Client: What surface of the target does this binder cover?

Consultant: The target is a response regulatory domain-containing protein. The binder, a 66-residue minibinder with three helices, covers a helical stretch rich in aromatic side chains, along with neighbouring loops that carry several charges. None of these designs has been made or assayed, so the structures and binding outcomes are all predictions.

Client: Here is the target sequence: MVGSRPMEILLVDDSRGDARLVKEALREEAPLDTLHHVIDGVEAMAFLHRNGAYADKPRPDIVLLDLNMPKMDGREVLRAIKSDPSLKTIPVVTLTTSTQREDVDYCYSTGVNAFISKPVNLDDFIHTVRQFKQFWLSVATLPHPHAA

And here is the starting binder: SSRMQRLTNQLMDAVRAEVKRKGRKLTNKEFVDFSRRYAKAQKDEFAKKFLLALTEIVAYQIAKSQ

Predicted starting complex, target first:
């Protein structure tokens, strides 16, 4: 069943409090989804490239990226993901407390798939993604897998 | 309840109307093309950008599961 498959979510956020809030939100809406948390861009790239301790980790279905990390600019992480041919197709959703036009314009000009204000809309966003996927599967047909 | 949910419901209603007009389910390509055109036609910049992003995110998930 394609529409109910658990998502693999990578959260890039230096706040353990934010990670706990996201995990709690997912427990109610999507208890089977797996939240992977890394605290900075170096660890995020190691996770995405499956380096070192991350060798056995899955490719994420979605990356949730905090733009305002103290040690590394989230914009640098975003640029690194989208400039890497092996990673650039992974959807990135940026999380921020800012709705300033400059931040929004920058994120969309660098290929960000969505821009979500923390913490208010993340649950709603995840629910909406699942709802739309279920709908898509109900109204569209997949190509013949083997021309049978 | 939210703006994202309302916009998504409006897109889904538009797709339902397209399915009814064609008298059959859409192909994945037709669904993506329709959803992109619908999103680009929105006057509100948030609506346009959100619906494009939603379409691309879910398209990625569907392609990955194949």
């Amino acid at each position: 069943m394609v529409g109910s498959r658990p998502m693999e979510i990578l959260l890039v956020d230096d706040s353990r409090g934010d990670a706990r809030l996201v995990k709690e939100a997912l427990r109610e809406e999507a208890p089977l989804d797996t939240l992977h948390h890394v605290i900075d861009g170096v660890e995020a790239m190691a996770f995405l490239h499956r380096n070192g301790a991350y060798a056995d980790k899955p490719r994420p279905d979605i990356v949730l990226l905090d733009l305002n990390m103290p040690k590394m600019d989230g914009r640098e992480v975003l640029r690194a993901i989208k400039s890497d041919p092996s990673l650039k197709t992974i959807p990135v959703v940026t999380l921020t407390t800012s709705t300033q036009r400059e931040d929004v314009d920058y994120c969309y000009s660098t290929g960000v798939n969505a821009f979500i204000s923390k913490p208010v809309n993340l649950d709603d966003f995840i629910h909406t993604v699942r709802q739309f996927k279920q709908f898509w599967l109900s109204v569209a047909t997949l190509p013949h897998p083997h021309a049978a | 309840s939210s703006r994202m949910q309302r916009l998504t419901n409006q897109l889904m209603d538009a797709v339902r109307a397209e399915v009814k007009r064609k008298g059959r389910k859409l192909t994945n390509k037709e669904f993506v093309d329709f959803s992109r055109r619908y999103a680009k036609a929105q006057k509100d910049e948030f609506a346009k950008k959100f619906l494009l992003a939603l379409t691309e995110i879910v398209a990625y998930q569907i392609a990955k599961s194949q």

The first step is M12E, in helix 1 of the binder, where methionine rests against the target's Q131, F132 and F135. How's binding affected?

Consultant: Negatively, and the predicted loss is large. The variant has no reliable placement on the target. The likely reason is that glutamate brings a charge against two aromatic rings, which cannot make up for the water it would shed. The starting design remains the running best.

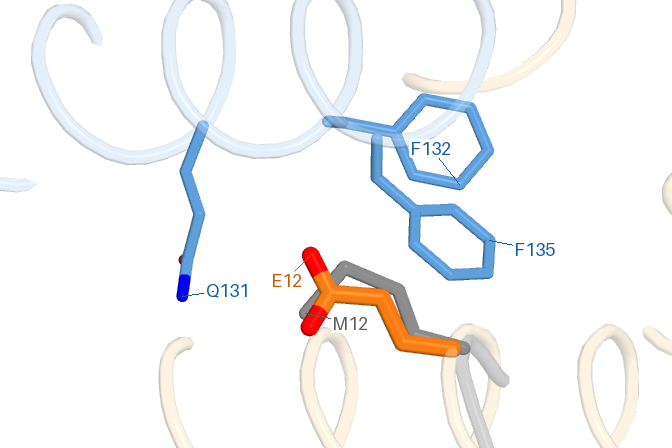
M12E overlaid on the earlier complex, with the old side chain in gray, the new one in orange, and target residues Q131, F132 and F135 in blue. Only one of the repeated predictions is pictured each time, with dashes for its possible hydrogen bonds; the text goes by what most predictions agree on, which may be fewer bonds.

Client: In helix 3, the binder's L54 touches target T128, V129 and F132. Is the L54M variant worse at binding than the running best?

Consultant: No, it is predicted to be about equivalent. Methionine meets the same residues, although binder A53 loses contact with target N113. This spot seems to accept either hydrophobic side chain. With no clear gain, leucine stays.

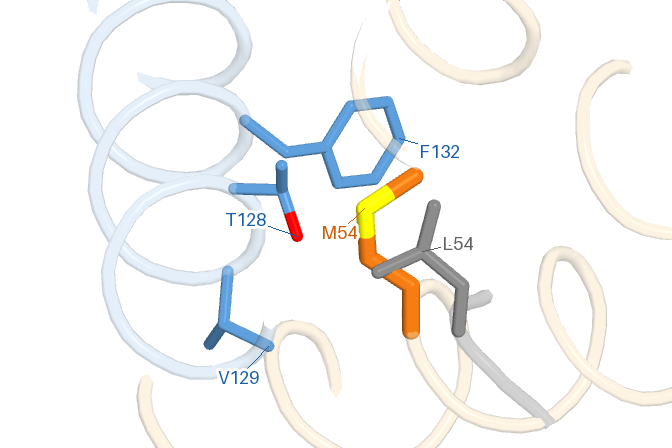
L54M beside target residues T128, V129 and F132.

Client: Further along that helix, the binder's Q61 lies against target M7. How would Q61R change engagement?

Consultant: It is expected to weaken engagement sharply, leaving no dependable bound arrangement. Arginine is long and positively charged, which may suit neither the nonpolar M7 nor the target's nearby K133. The substitution is dropped.

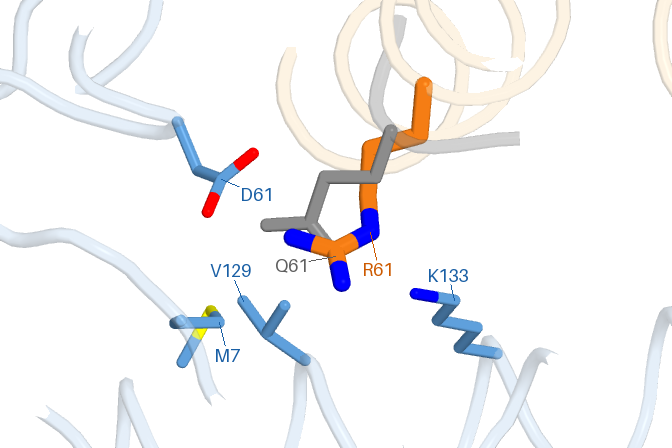
Q61R superimposed on the earlier complex, near target M7, D61, V129 and K133.

Client: The binder's N28, in helix 2, hydrogen-bonds to target W136. Should N28H be considered a gain-of-binding variant?

Consultant: No, the computed effect is neutral. Histidine gives up the hydrogen bond and leans on target W136 and P143, while binder T55 picks up W136 and binder I62 picks up P143. The added packing may simply offset the lost bond. N28 is retained.

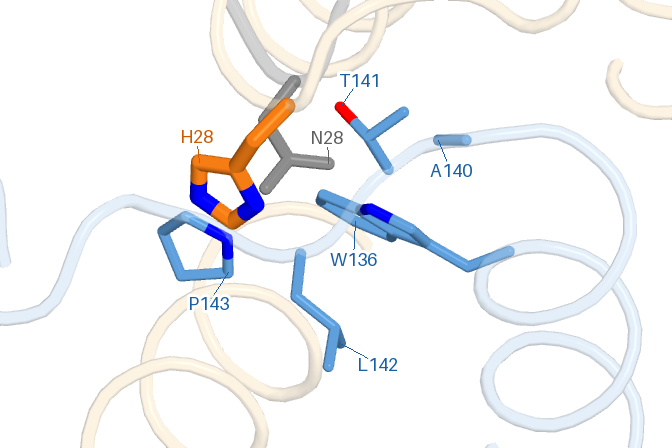
N28H with target W136 and the loop from A140 to P143.

Client: Near the end of helix 3, the binder's S65 only grazes target R5. Does S65D disrupt association?

Consultant: No, association is predicted to improve. Aspartate settles against R5 and forms salt bridges with both R5 and K133 of the target, though binder A53 loses target N113. Placing a negative charge between two positive ones probably accounts for the gain. S65D joins the running best.

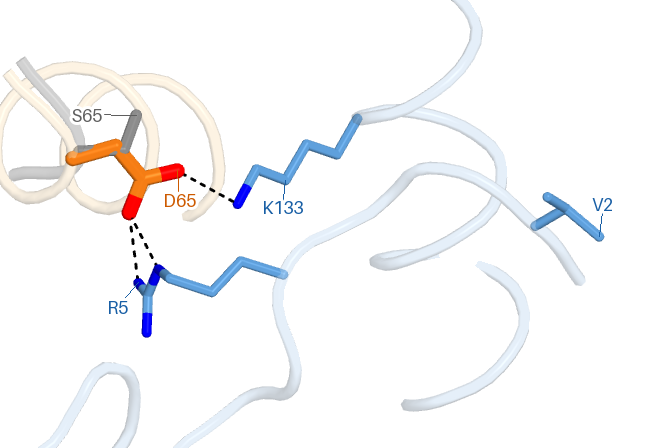
S65D among target residues V2, R5 and K133.

Client: Back in helix 1, the binder's V15 touches target F135. How's binding affected by V15I?

Consultant: It isn't, really, according to the prediction. Isoleucine touches the same ring and finds no new partner, so its extra carbon appears to be tolerated without adding anything. Valine stays.

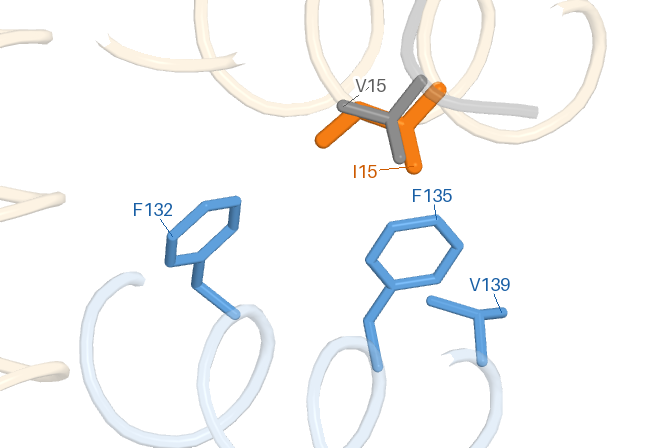
V15I near target F132, F135 and V139.

Client: The binder's K25, in the loop after helix 1, lies along target V139, A140 and T141. Is the K25R variant worse at binding than the running best?

Consultant: No, modelled binding is much the same. Arginine keeps V139 and A140, leaves T141, and hydrogen-bonds to the backbone of target S138. Elsewhere, binder I57 loses touch with target I62. It looks like an even trade, and K25 is kept.

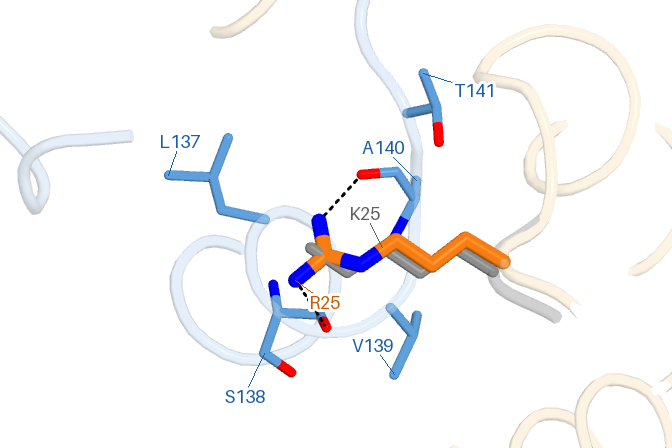
K25R alongside target residues L137 to T141.

Client: In the running best, the binder's Q61 now contacts target M7, D61 and K133. How would Q61M change engagement?

Consultant: It strengthens predicted engagement. Methionine keeps target M7 and D61 and reaches V129 in place of K133, while binder I57 gives up its own contact with V129. A flexible, uncharged, greasy side chain plausibly fits between M7 and V129 better than a polar one, which would also explain why arginine fares badly. Q61M is carried forward with S65D.

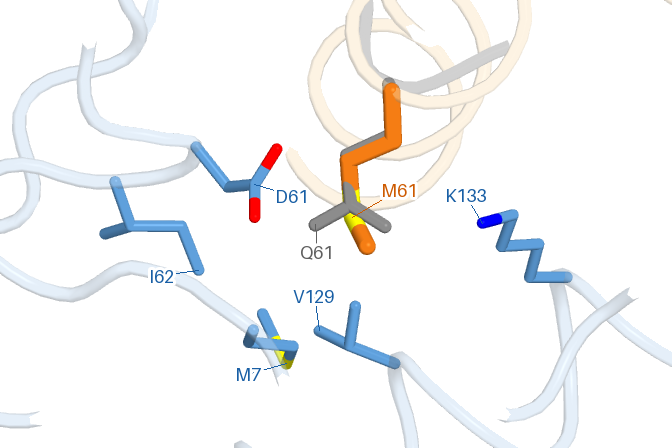
Q61M surrounded by target M7, D61, I62, V129 and K133.

Client: The binder's K64, in helix 3, lies against target R59 and D61, with a hydrogen bond to the R59 backbone and a salt bridge to D61. It also sits near the like charge of target R5. Should K64L be considered a gain-of-binding variant?

Consultant: No, it is predicted to lose a great deal of binding. Leucine merely brushes R5 and D61, and binder Y60 loses its hydrogen bond to the backbone of target P60. Lysine's polar interactions apparently matter far more than any repulsion from R5, so it stays.

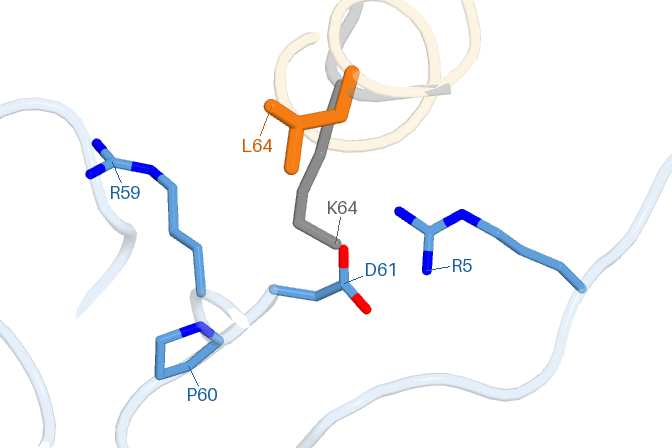
K64L facing target R5, R59, P60 and D61.

Client: At the binder's N-terminal end, S2 hydrogen-bonds to target D124. Does S2K disrupt association?

Consultant: Yes, modelled association is severely disrupted, and no trustworthy complex emerges. Lysine beside aspartate sounds attractive, and the contacts don't explain so large a loss. Perhaps the short serine makes a bond whose geometry a long side chain cannot reproduce. S2 remains.

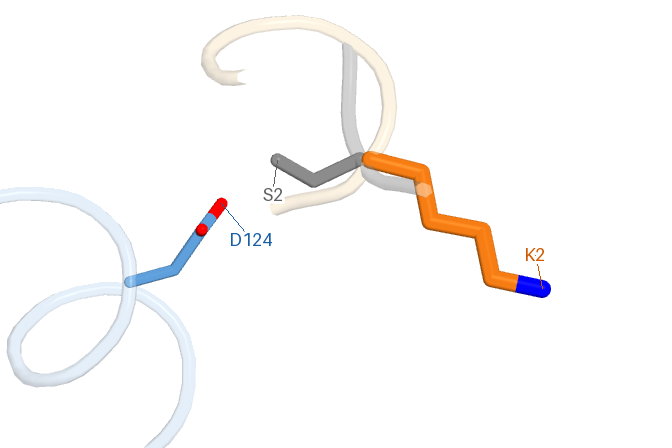
S2K laid over the earlier complex, next to target D124.

Client: The next step is M12E again, now on the design carrying S65D and Q61M. The binder's methionine still sits against target Q131, F132 and F135. How's binding affected?

Consultant: Negatively, again by a wide predicted margin, and the binder cannot be placed with any certainty. The gains in helix 3 seem unable to compensate for a charge on this aromatic patch. Methionine is kept.

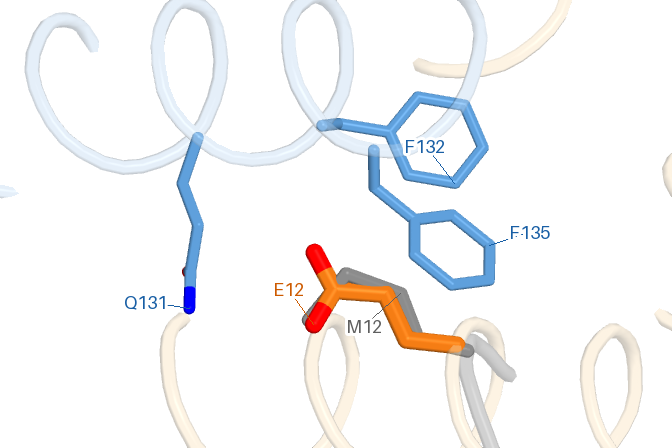
M12E overlaid on the running best's complex, with target Q131, F132 and F135.

Client: Return to the binder's K64, with its bonds to target D61 and the R59 backbone. Is the K64Q variant worse at binding than the running best?

Consultant: Yes, it is computed to be worse. Glutamine makes only glancing contact with target R5 and R59, and both bonds disappear. Its polarity may explain why it costs less than leucine in these charged surroundings, but it doesn't replace lysine.

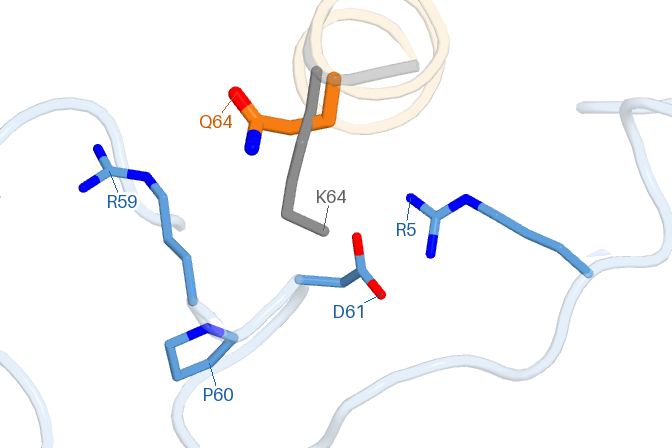
K64Q near target R5, R59, P60 and D61.

Client: The binder's R16, in helix 1, rests on target F135. How would R16E change engagement?

Consultant: It greatly weakens predicted engagement, with no convincing bound structure to inspect. Arginine can lay its long chain and flat, positive tip against an aromatic ring. The shorter, negative glutamate is probably a poor partner for that electron-rich face. R16 stays.

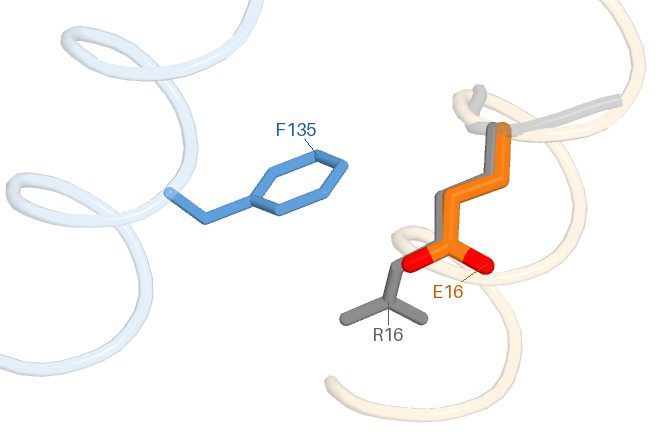
R16E superimposed on the earlier complex, beside target F135.

Client: The binder's D65 forms salt bridges with target R5 and K133. Should D65N be considered a gain-of-binding variant?

Consultant: No, it is expected to lose binding. Asparagine hardly reaches either partner, and binder I62 loses target K133, though binder A53 gains target A114. Because asparagine is nearly the same size as aspartate, this supports the idea that charge gives aspartate its advantage over serine too. D65 is retained.

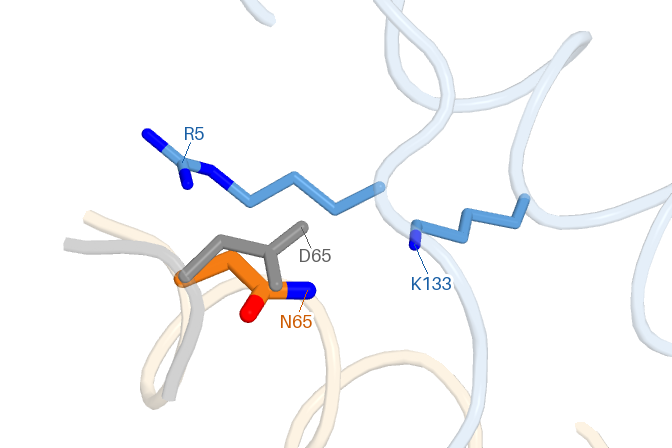
D65N with target residues R5 and K133.

Client: In helix 2, the binder's F31 nestles among target F132, F135, W136, V139 and A140. Does F31H disrupt association?

Consultant: Yes, the predicted disruption is large, and the variant finds no well-defined position on the target. Histidine is aromatic too, but smaller and more polar. It presumably fills this hydrophobic hollow poorly and buries nitrogens that need partners. Phenylalanine stays.

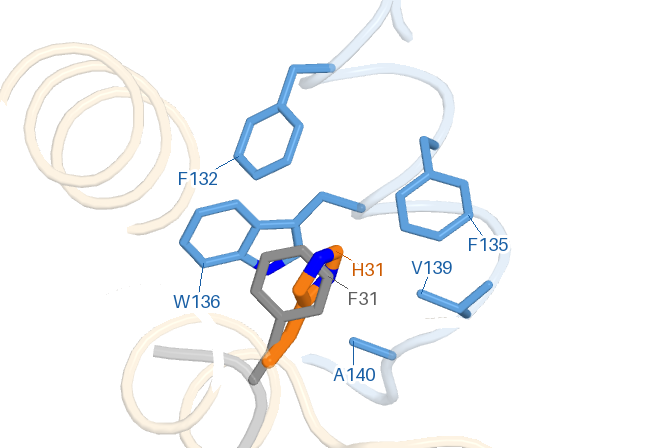
F31H laid over the earlier complex, amid target F132, F135, W136, V139 and A140.

Client: What about K64R, where the binder's lysine pairs with target D61 and bonds to the R59 backbone? How's binding affected?

Consultant: Very negatively, in the prediction. Arginine keeps the salt bridge and hydrogen-bonds to the backbones of target R59 and P60, but its charge now lies close to both R5 and R59. Binder Y60 loses its bond to P60 and binder M61 loses target D61, while binder A53 gains target A114. Repulsion and disturbed neighbours may be responsible, though the contacts don't fully explain the size of the drop. Taken with leucine and glutamine, this suggests the site needs lysine's shape as well as its charge. K64 is kept.

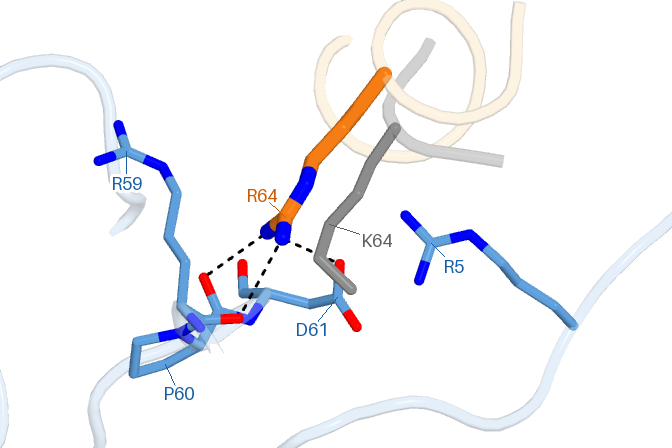
K64R beside target R5, R59, P60 and D61.

Client: The binder's own I62, in helix 3, touches target K133, W136, L137 and L142. Is the I62A variant worse at binding than the running best?

Consultant: Yes, its modelled binding is weaker. Alanine reaches only W136. Binder V32 and A59 also lose that tryptophan, and binder T8 loses target T128, although binder I57 regains target V129. Isoleucine's bulk likely both covers this patch and supports the packing around it, so it stays.

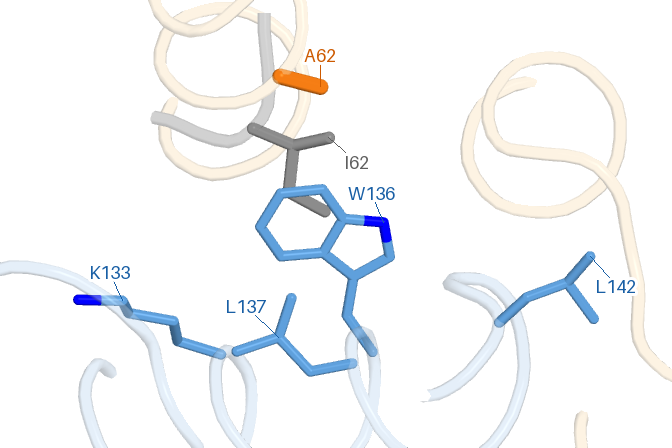
I62A near target K133, W136, L137 and L142.

Client: Which design comes out best overall?

Consultant: The one carrying Q61M and S65D. It is predicted to bind far better than the starting design, and its interface is modelled with confidence. Its sequence is: SSRMQRLTNQLMDAVRAEVKRKGRKLTNKEFVDFSRRYAKAQKDEFAKKFLLALTEIVAYMIAKDQ

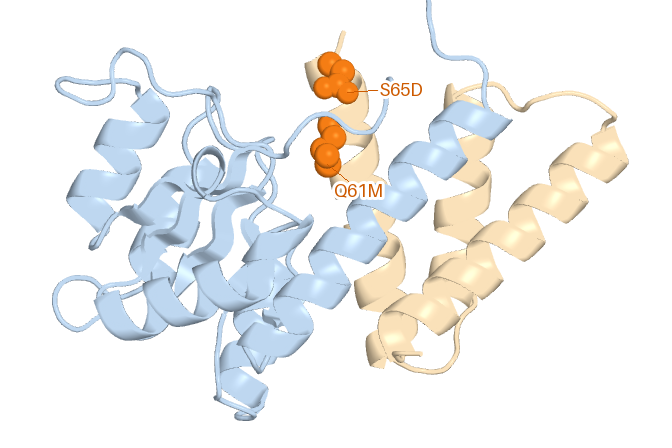
The whole final complex, with the target in pale blue, the binder in pale orange, and the Q61M and S65D side chains as orange spheres.

Client: So what does this target want from a binder?

Consultant: The predictions favor hydrophobic cover over the target's F132, F135 and W136. On the binder, that means methionine at 12, phenylalanine at 31 and a bulky aliphatic side chain such as isoleucine at 62, with arginine at 16 resting on F135. Methionine at 61 extends that cover to target M7 and V129.

Around this core, they favor closely matched polar partners: aspartate at 65 for target R5 and K133, lysine at 64 for target D61 and the R59 backbone, and serine at 2 for target D124. Binder positions 15, 25, 28 and 54 each tolerate the modest substitution tried, without benefit.

They argue against acidic residues at 12 or 16, a polar ring at 31, a long positive side chain at 2 or 61, shrinking 62, and neutralizing 65. They also disfavor every replacement tried for the lysine at 64, even arginine, which keeps its charge.